Mutating a nanobody against a Yersiniaceae plasmid stabilization system protein

The target is a plasmid stabilization system protein from Yersiniaceae, possibly a single domain of it: MSRYKIAREAQDDLFDIQRYSQAHWGKAQSDKYLSELSDLFSLLATHPDMGRPVSFHKDLFRFPHQHHVAYFLTTPAGLIFIAIMHKSRSPADTLSMRLHEPEASYQVMLQD

The starting nanobody, numbered sequentially along its chain, is: QVQLVESGGGSVQAGGSLRLSCAASGTIFIGITIGWFRQAPGKEREGVAALTGKDGSTYYADSVKGRFTVSLDNAKNTVYLQMNSLKPEDTALYYCAAAFQWDIFPLSASEYDYWGQGTQVTVSA

Structure prediction before any mutation:
């Protein structure tokens, strides 16, 4: 499958990125950056082997884009993006929490 | 968190026009699909029109093709549904909905994550 879903917490990350980038760089640059992230999600859904493994979870991968790193799970139904984090942040605590909590979010997202 | 507010509903005679608006507060239009759905009393909710924010692609139910037009105003974060040549069978509660991906079945309600409260459209003979 070349489909993807964005987990609830990753949707919140994208809203935060939009607010920050819009406030600091203006709407045009914010839209361009978010469009680039959207293109990346589609590309990764088609070519998940571009992602690099994250060692504590066999199905978890990451891929950087400019200021952020996208974290995604591979599933038989496609990709699930669970975090979009600034590249300066340490991901371990956030990813551990989201992998523990996302089961309810995955069930909602995977009903399709 | 996405909030969707529909407006522009009302009563009109057959052959008339209405323009619905869907204002999206705090939403990211890039990477989002916005869909318009309607539900008449005693009937299932049905997809009417949809627009992807990424490239502006549009989709229409056969029953409204040529009469309805969906469009986006990026400056206002607002999606419009222009409804022309209205018929009594277009009478329904119209909903705006959003999905956080572009690769969906755009007229299928199950693909959508966020829903507005709806705006009533009534078309009299």
């Amino acid at each position: 499958m070349s489909r993807y879903k964005i987990a609830r917490e990753a949707q919140d990350d994208l809203f935060d990125i939009q607010r920050y980038s819009q406030a600091h760089w203006g709407k045009a640059q914010s839209d361009k950056y978010l469009s680039e992230l959207s293109d990346l999600f589609s590309l990764l859904a088609t070519h998940p082997d571009m992602g690099r493994p994250v060692s504590f979870h066999k199905d978890l991968f990451r891929f950087p884009h400019q200021h952020h790193v996208a974290y995604f799970l591979t599933t038989p139904a496609g990709l699930i993006f669970i975090a979009i984090m600034h590249k300066s942040r340490s991901p371990a605590d956030t990813l551990s929490m989201r992998l523990h909590e996302p089961e309810a979010s995955y069930q909602v997202m995977l009903q399709d | 968190q996405v909030q969707l507010v529909e407006s522009g509903g009302g009563s009109v005679q057959a052959g008339g026009s209405l323009r619905l608006s869907c204002a999206a507060s705090g939403t990211i239009f890039i990477g989002i699909t916005i869909g318009w759905f309607r539900q008449a009393p005693g009937k299932e909710r049905e997809g009417v029109a949809a627009l992807t924010g990424k490239d502006g692609s549009t989709y229409y139910a056969d029953s409204v093709k040529g009469r309805f037009t969906v469009s986006l105003d990026n400056a206002k974060n607002t999606v419009y549904l222009q409804m022309n040549s209205l018929k009594p069978e277009d009478t329904a509660l119209y909903y705006c909905a959003a999905a956080f991906q572009w690769d969906i079945f755009p007229l299928s309600a199950s693909e959508y994550d966020y829903w507005g409260q709806g705006t009533q459209v009534t078309v009299s003979a």

Every structure here, and every gain, loss or tie in binding, is a computational estimate rather than a measurement.

The I28Q+E111A mutant is predicted to bind less avidly than the starting nanobody, which remains the working design. It puts an amide in CDR1 and removes a charge from CDR3, but neither molecule has a reliable placement on the target, so contacts cannot explain the loss.

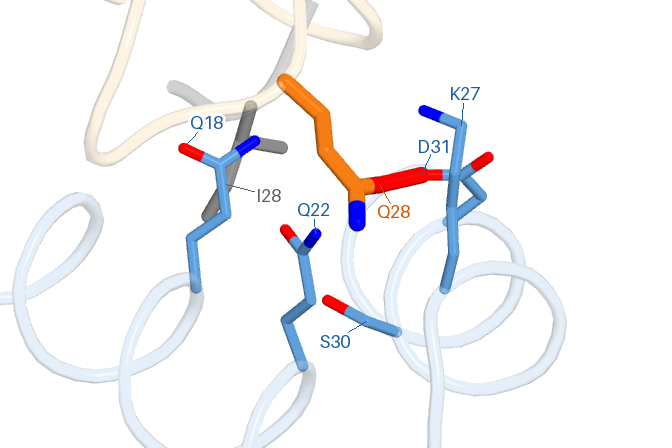
I28Q near target Q18, Q22 and D31, with the old binder overlaid on the new pose, the old side chain gray, the new one orange and target residues blue. Only one of the repeated predictions is pictured each time, with dashes for its possible hydrogen bonds; the text goes by what most predictions agree on, which may be fewer bonds.

It would seem that K54R+F100Y leaves predicted affinity lower. Both are conservative changes, keeping a positive charge in CDR2 and an aromatic ring in CDR3. With the pose unresolved, we cannot blame either alone.

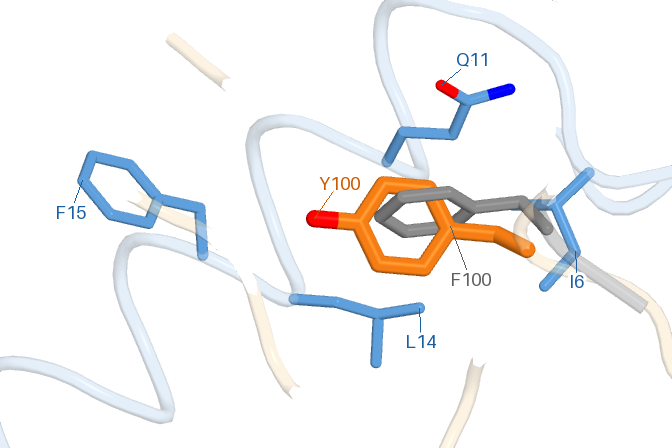
F100Y with target I6, Q11, L14 and F15.

Put simply, I28V+Q101K should make the binder stick less tightly. It trims a CDR1 hydrophobe and adds a charge to CDR3, with the binding mode still uncertain.

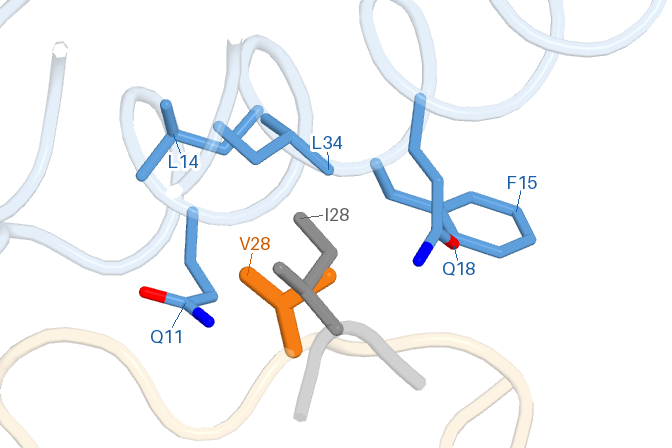
I28V with target L14, F15, Q18 and L34.

Here's the takeaway for K54L: predicted binding deteriorates. CDR2 trades a charge for a hydrophobe, though we cannot yet say what either one touches.

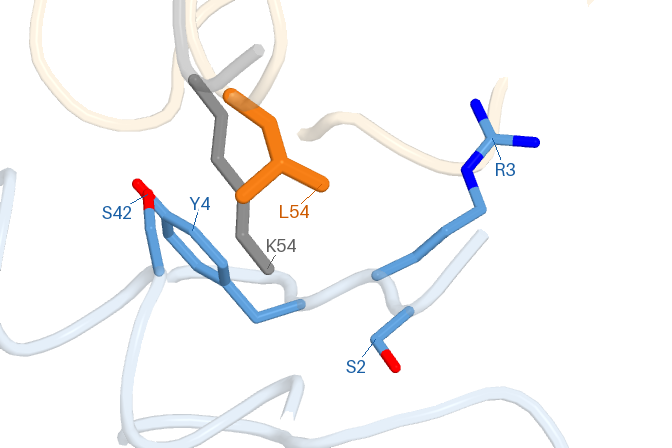
K54L near target S2, R3, Y4 and S42, with the old binder overlaid on the new pose.

The Y114V mutant should bind less avidly than the working design. CDR3 loses a ring and a hydroxyl, neither of which has a dependable partner at this stage.

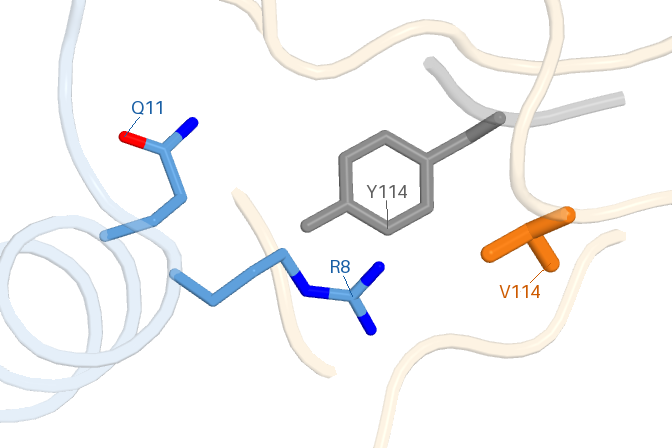
Y114V with target R8 and Q11.

It would seem that I28V+W102A lowers the computed affinity. Stripping the indole from CDR3 is the more drastic change, but the pairing and the unsettled pose leave the cause open.

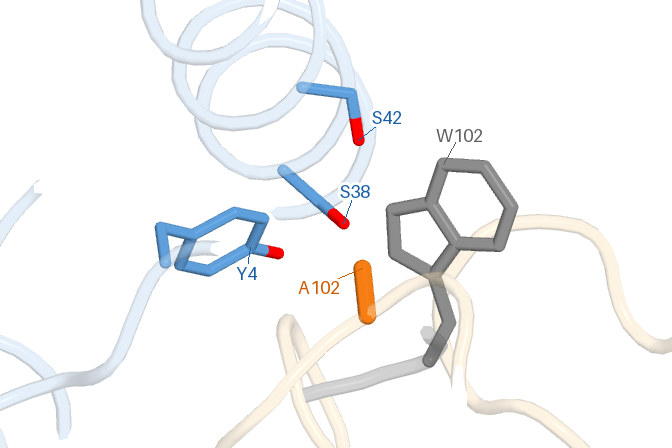
W102A with target Y4, S38 and S42.

Put simply, Q101F is expected to leave the binder sticking about as before. An extra aromatic in CDR3 does not settle the pose, and we keep the glutamine.

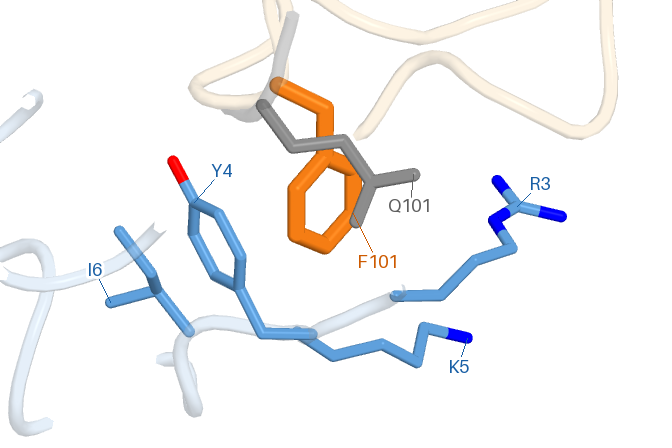
Q101F with target R3, Y4, K5 and I6.

For I28T, the takeaway is that modelled binding deteriorates. Threonine keeps the branched shape while adding polarity, but again there are no trustworthy contacts to interpret.

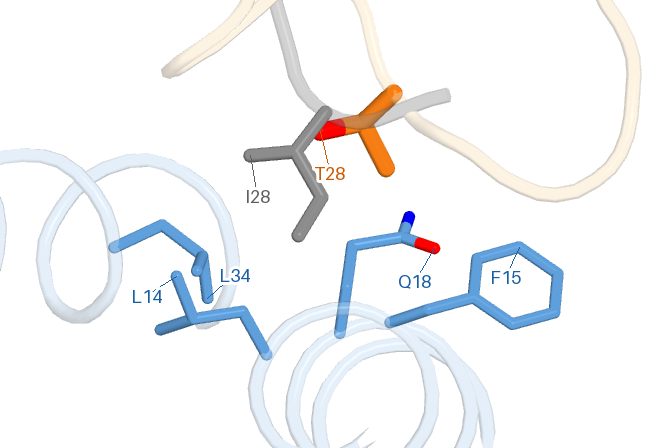
I28T with target L14, F15, Q18 and L34.

The G31L mutant should bind far more avidly than the working design, and takes its place. We now have a credible pose, with the new CDR1 leucine resting against L14 and S38 on the target's helices. Glycine has no side chain to offer there, so the leucine probably supplies a missing hydrophobic anchor. It may also restrict the loop's flexibility.

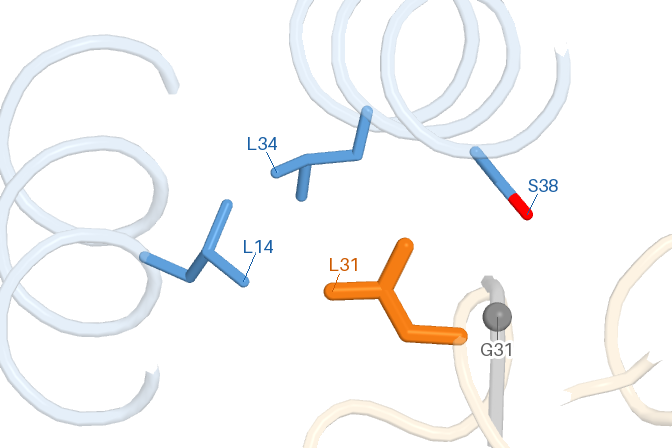
G31L with target L14, L34 and S38.

It would seem that I28N leaves predicted affinity lower. The isoleucine lies against target L14, F15 and Q18, whereas asparagine touches Q18 and L34 and gives up the first two. Binder W102 gains contact with target S38, but binder L31 loses it, and binder K54 loses its hydrogen bond to target S35. An amide appears to be a poor match for this greasy patch, consistent with the earlier polar substitutions here.

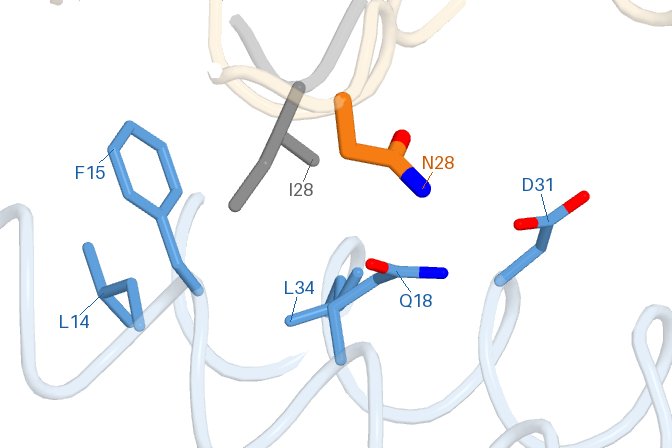
I28N with target L14, F15, Q18 and L34.

Put simply, F100H should make the binder stick less tightly. Histidine keeps the phenylalanine's contacts with target I6 and Q11 and even adds a backbone hydrogen bond to target Y4. Elsewhere, though, binder Q1 and K54 lose their hydrogen bonds to target R8 and S35, respectively. The smaller, more polar ring may seat CDR3 less well.

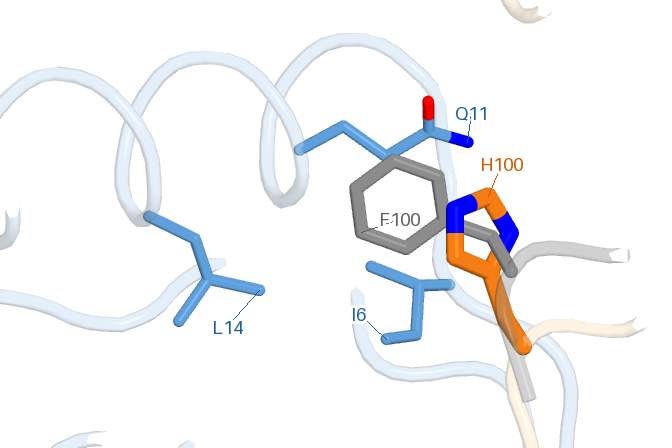
F100H with target I6, Q11 and L14.

The takeaway for Q101N is that predicted binding improves, so we carry it forward. Glutamine simply leans on Y4 in the target's strand. Asparagine keeps that contact and hydrogen-bonds to Y4, including its backbone, presumably because the shorter side chain puts the amide at a better distance. Binder K54 also gains hydrogen bonds to target S38 and the S35 backbone, and binder W102 settles against S38.

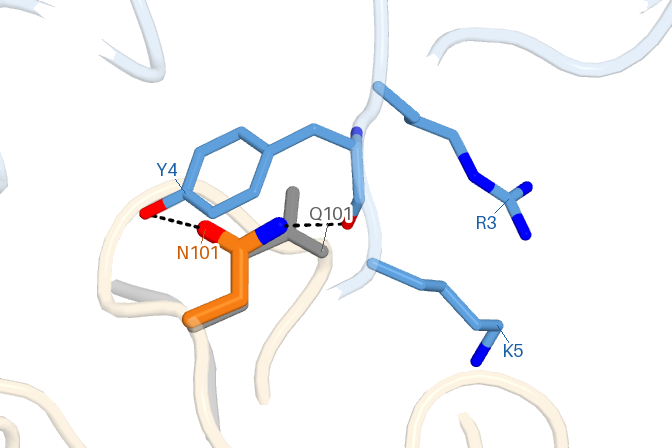
Q101N with target R3, Y4 and K5.

The T27W mutant is expected to bind far less avidly than the working design. The CDR1 threonine only grazes target F15, while tryptophan makes substantial contact with it, as does binder V2. Across the interface, however, binder K54 loses its hydrogen bonds to target S35, and binder W102 exchanges a bond to the backbone of target S38 for one to its side chain. The bulky ring may pry the binder out of register, so that extra local contact costs more than it earns.

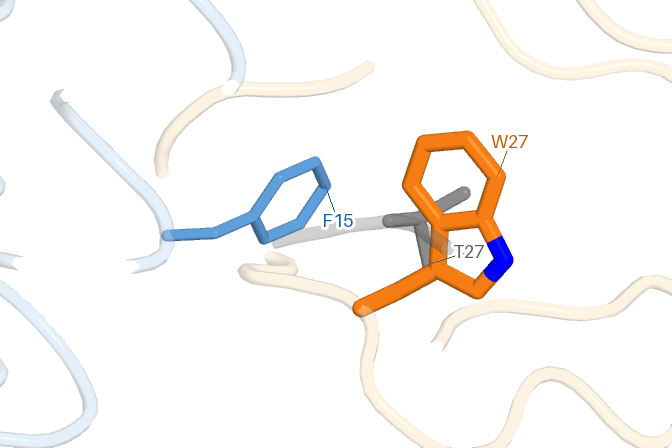
T27W with target F15.

It would seem that I28V+F100Y raises predicted affinity, and this becomes the working design. Valine keeps the contacts with target L14, F15 and Q18 and adds L34. At position 100, the ring goes from touching target Q11 and F15 to touching I6 and Q11. Binder N101 gains a hydrogen bond to the target's S2 backbone, and binder D103 meets target M1. Binder W102 now bonds to target S42, while D103 loses that partner and K54 loses target S38.

Neither mutation is tested alone, so the credit is shared. Both appeared in losing pairs earlier, which shows how little a result may transfer to different partners and a different background.

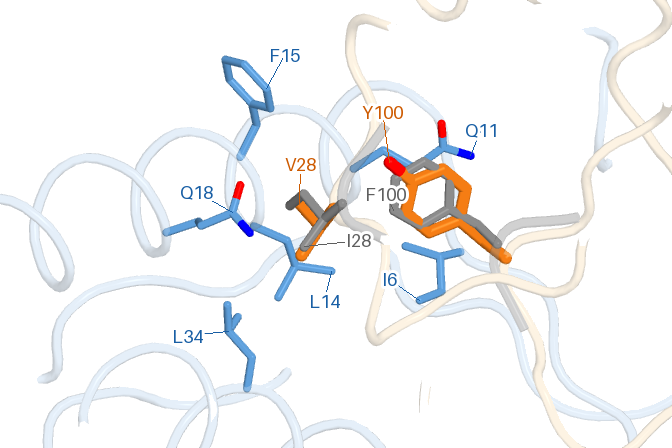
I28V+F100Y with target I6, Q11, L14, F15, Q18 and L34.

Put simply, I104L should make the binder stick less tightly. Leucine turns a glancing touch on target M1 into fuller contact, but binder W102 loses its hydrogen bond to target S42. Perhaps the altered branching nudges CDR3, and more contact with the terminal methionine does not compensate.

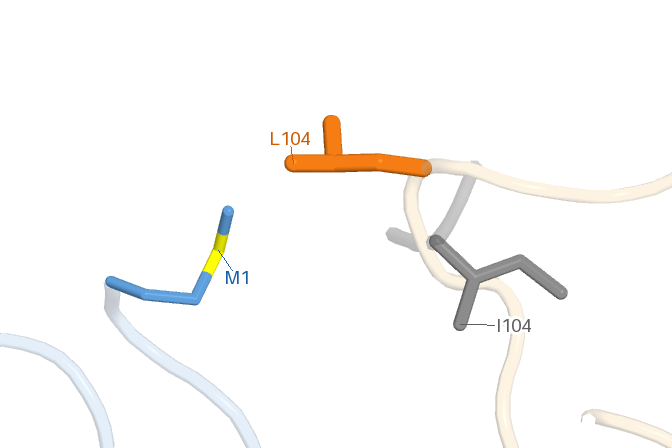
I104L with target M1.

Here's the takeaway for Y100N+D103Q: modelled binding deteriorates sharply. Asparagine at 100 keeps target I6 but loses Q11. The aspartate at 103 sits against target M1 and S2, hydrogen-bonding to both the side chain and backbone of S2, whereas glutamine merely brushes M1 and R3. Binder N101 also loses its bond to S2, and binder W102 its bonds to target S42 and the S38 backbone. Much of the CDR3 network comes apart, though we cannot divide the damage between the mutations.

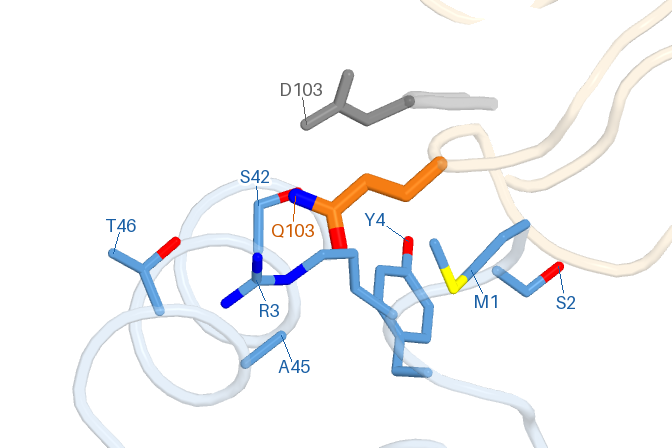
D103Q with target M1, S2, R3 and Y4.

The N101Q mutant should bind less avidly than the working design. Restored glutamine still touches target Y4 and bonds to the S2 backbone, but lacks asparagine's bond to the Y4 backbone. Binder D103 also loses its close fit against target M1 and S2, along with its backbone pairing to S2. The reversal supports the idea that amide reach matters here.

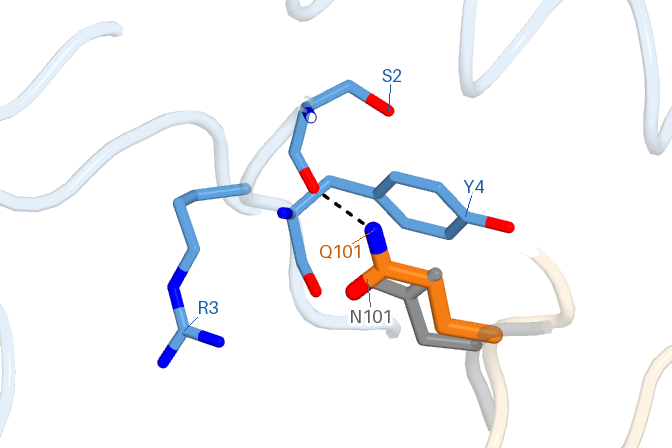
N101Q with target S2, R3 and Y4.

It would seem that K54L, on this background, leaves predicted affinity much lower. Lysine hydrogen-bonds to target S35 and forms a salt bridge with D39, and leucine can do neither, lying instead against L34 and S35. The pose shifts, pulling binder V28 off target L14, F15 and L34. New contacts from binder L31 to target F15 and Q18, and from binder W102 to target L14, do not make up for it. The lysine probably helps fix the binder's orientation.

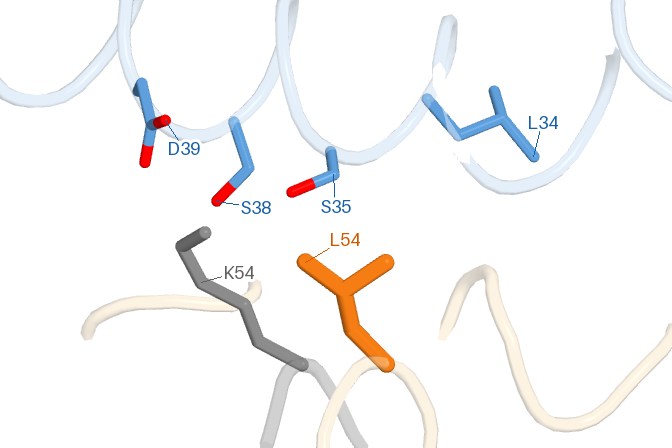
K54L with target L34, S35, S38 and D39.

The best design overall carries I28V+G31L+F100Y+Q101N, has a confidently modelled interface and is predicted to bind far better than the start: QVQLVESGGGSVQAGGSLRLSCAASGTVFILITIGWFRQAPGKEREGVAALTGKDGSTYYADSVKGRFTVSLDNAKNTVYLQMNSLKPEDTALYYCAAAYNWDIFPLSASEYDYWGQGTQVTVSA

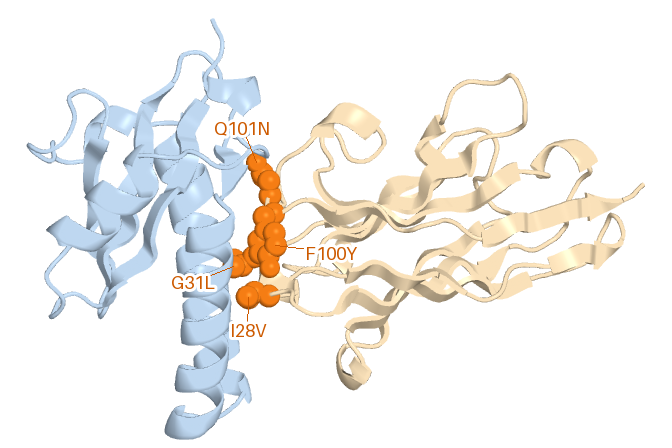
The final complex, with the target pale blue, the binder pale orange and side chains that differ from the start shown as orange spheres.

For this target, the predictions favor compact hydrophobic CDR1 side chains against the helical patch around its L14, F15 and L34. Binder L31 gives the largest gain, with V28 and I30 alongside. In CDR2 they favor lysine at 54, facing target S35 and D39, although arginine is tried only in a pair and without a settled pose.

In CDR3 they favor a large aromatic at 100 against target I6 and Q11, and a short amide at 101 to reach the S2 and Y4 backbone. The model also uses tryptophan at 102 against target S38 and S42, and aspartate at 103 to grip S2. Binder F105 covers target M1, D113 pairs with target K5, and Y114 bonds to target Q11, though these roles rest mainly on the final structure.

The predictions disfavor polar residues at 28, tryptophan's bulk at 27, a hydrophobe at 54, smaller polar residues at 100, a longer amide at 101 and leucine at 104. Above all, they argue against adding a local contact at the expense of hydrogen bonds elsewhere in the interface.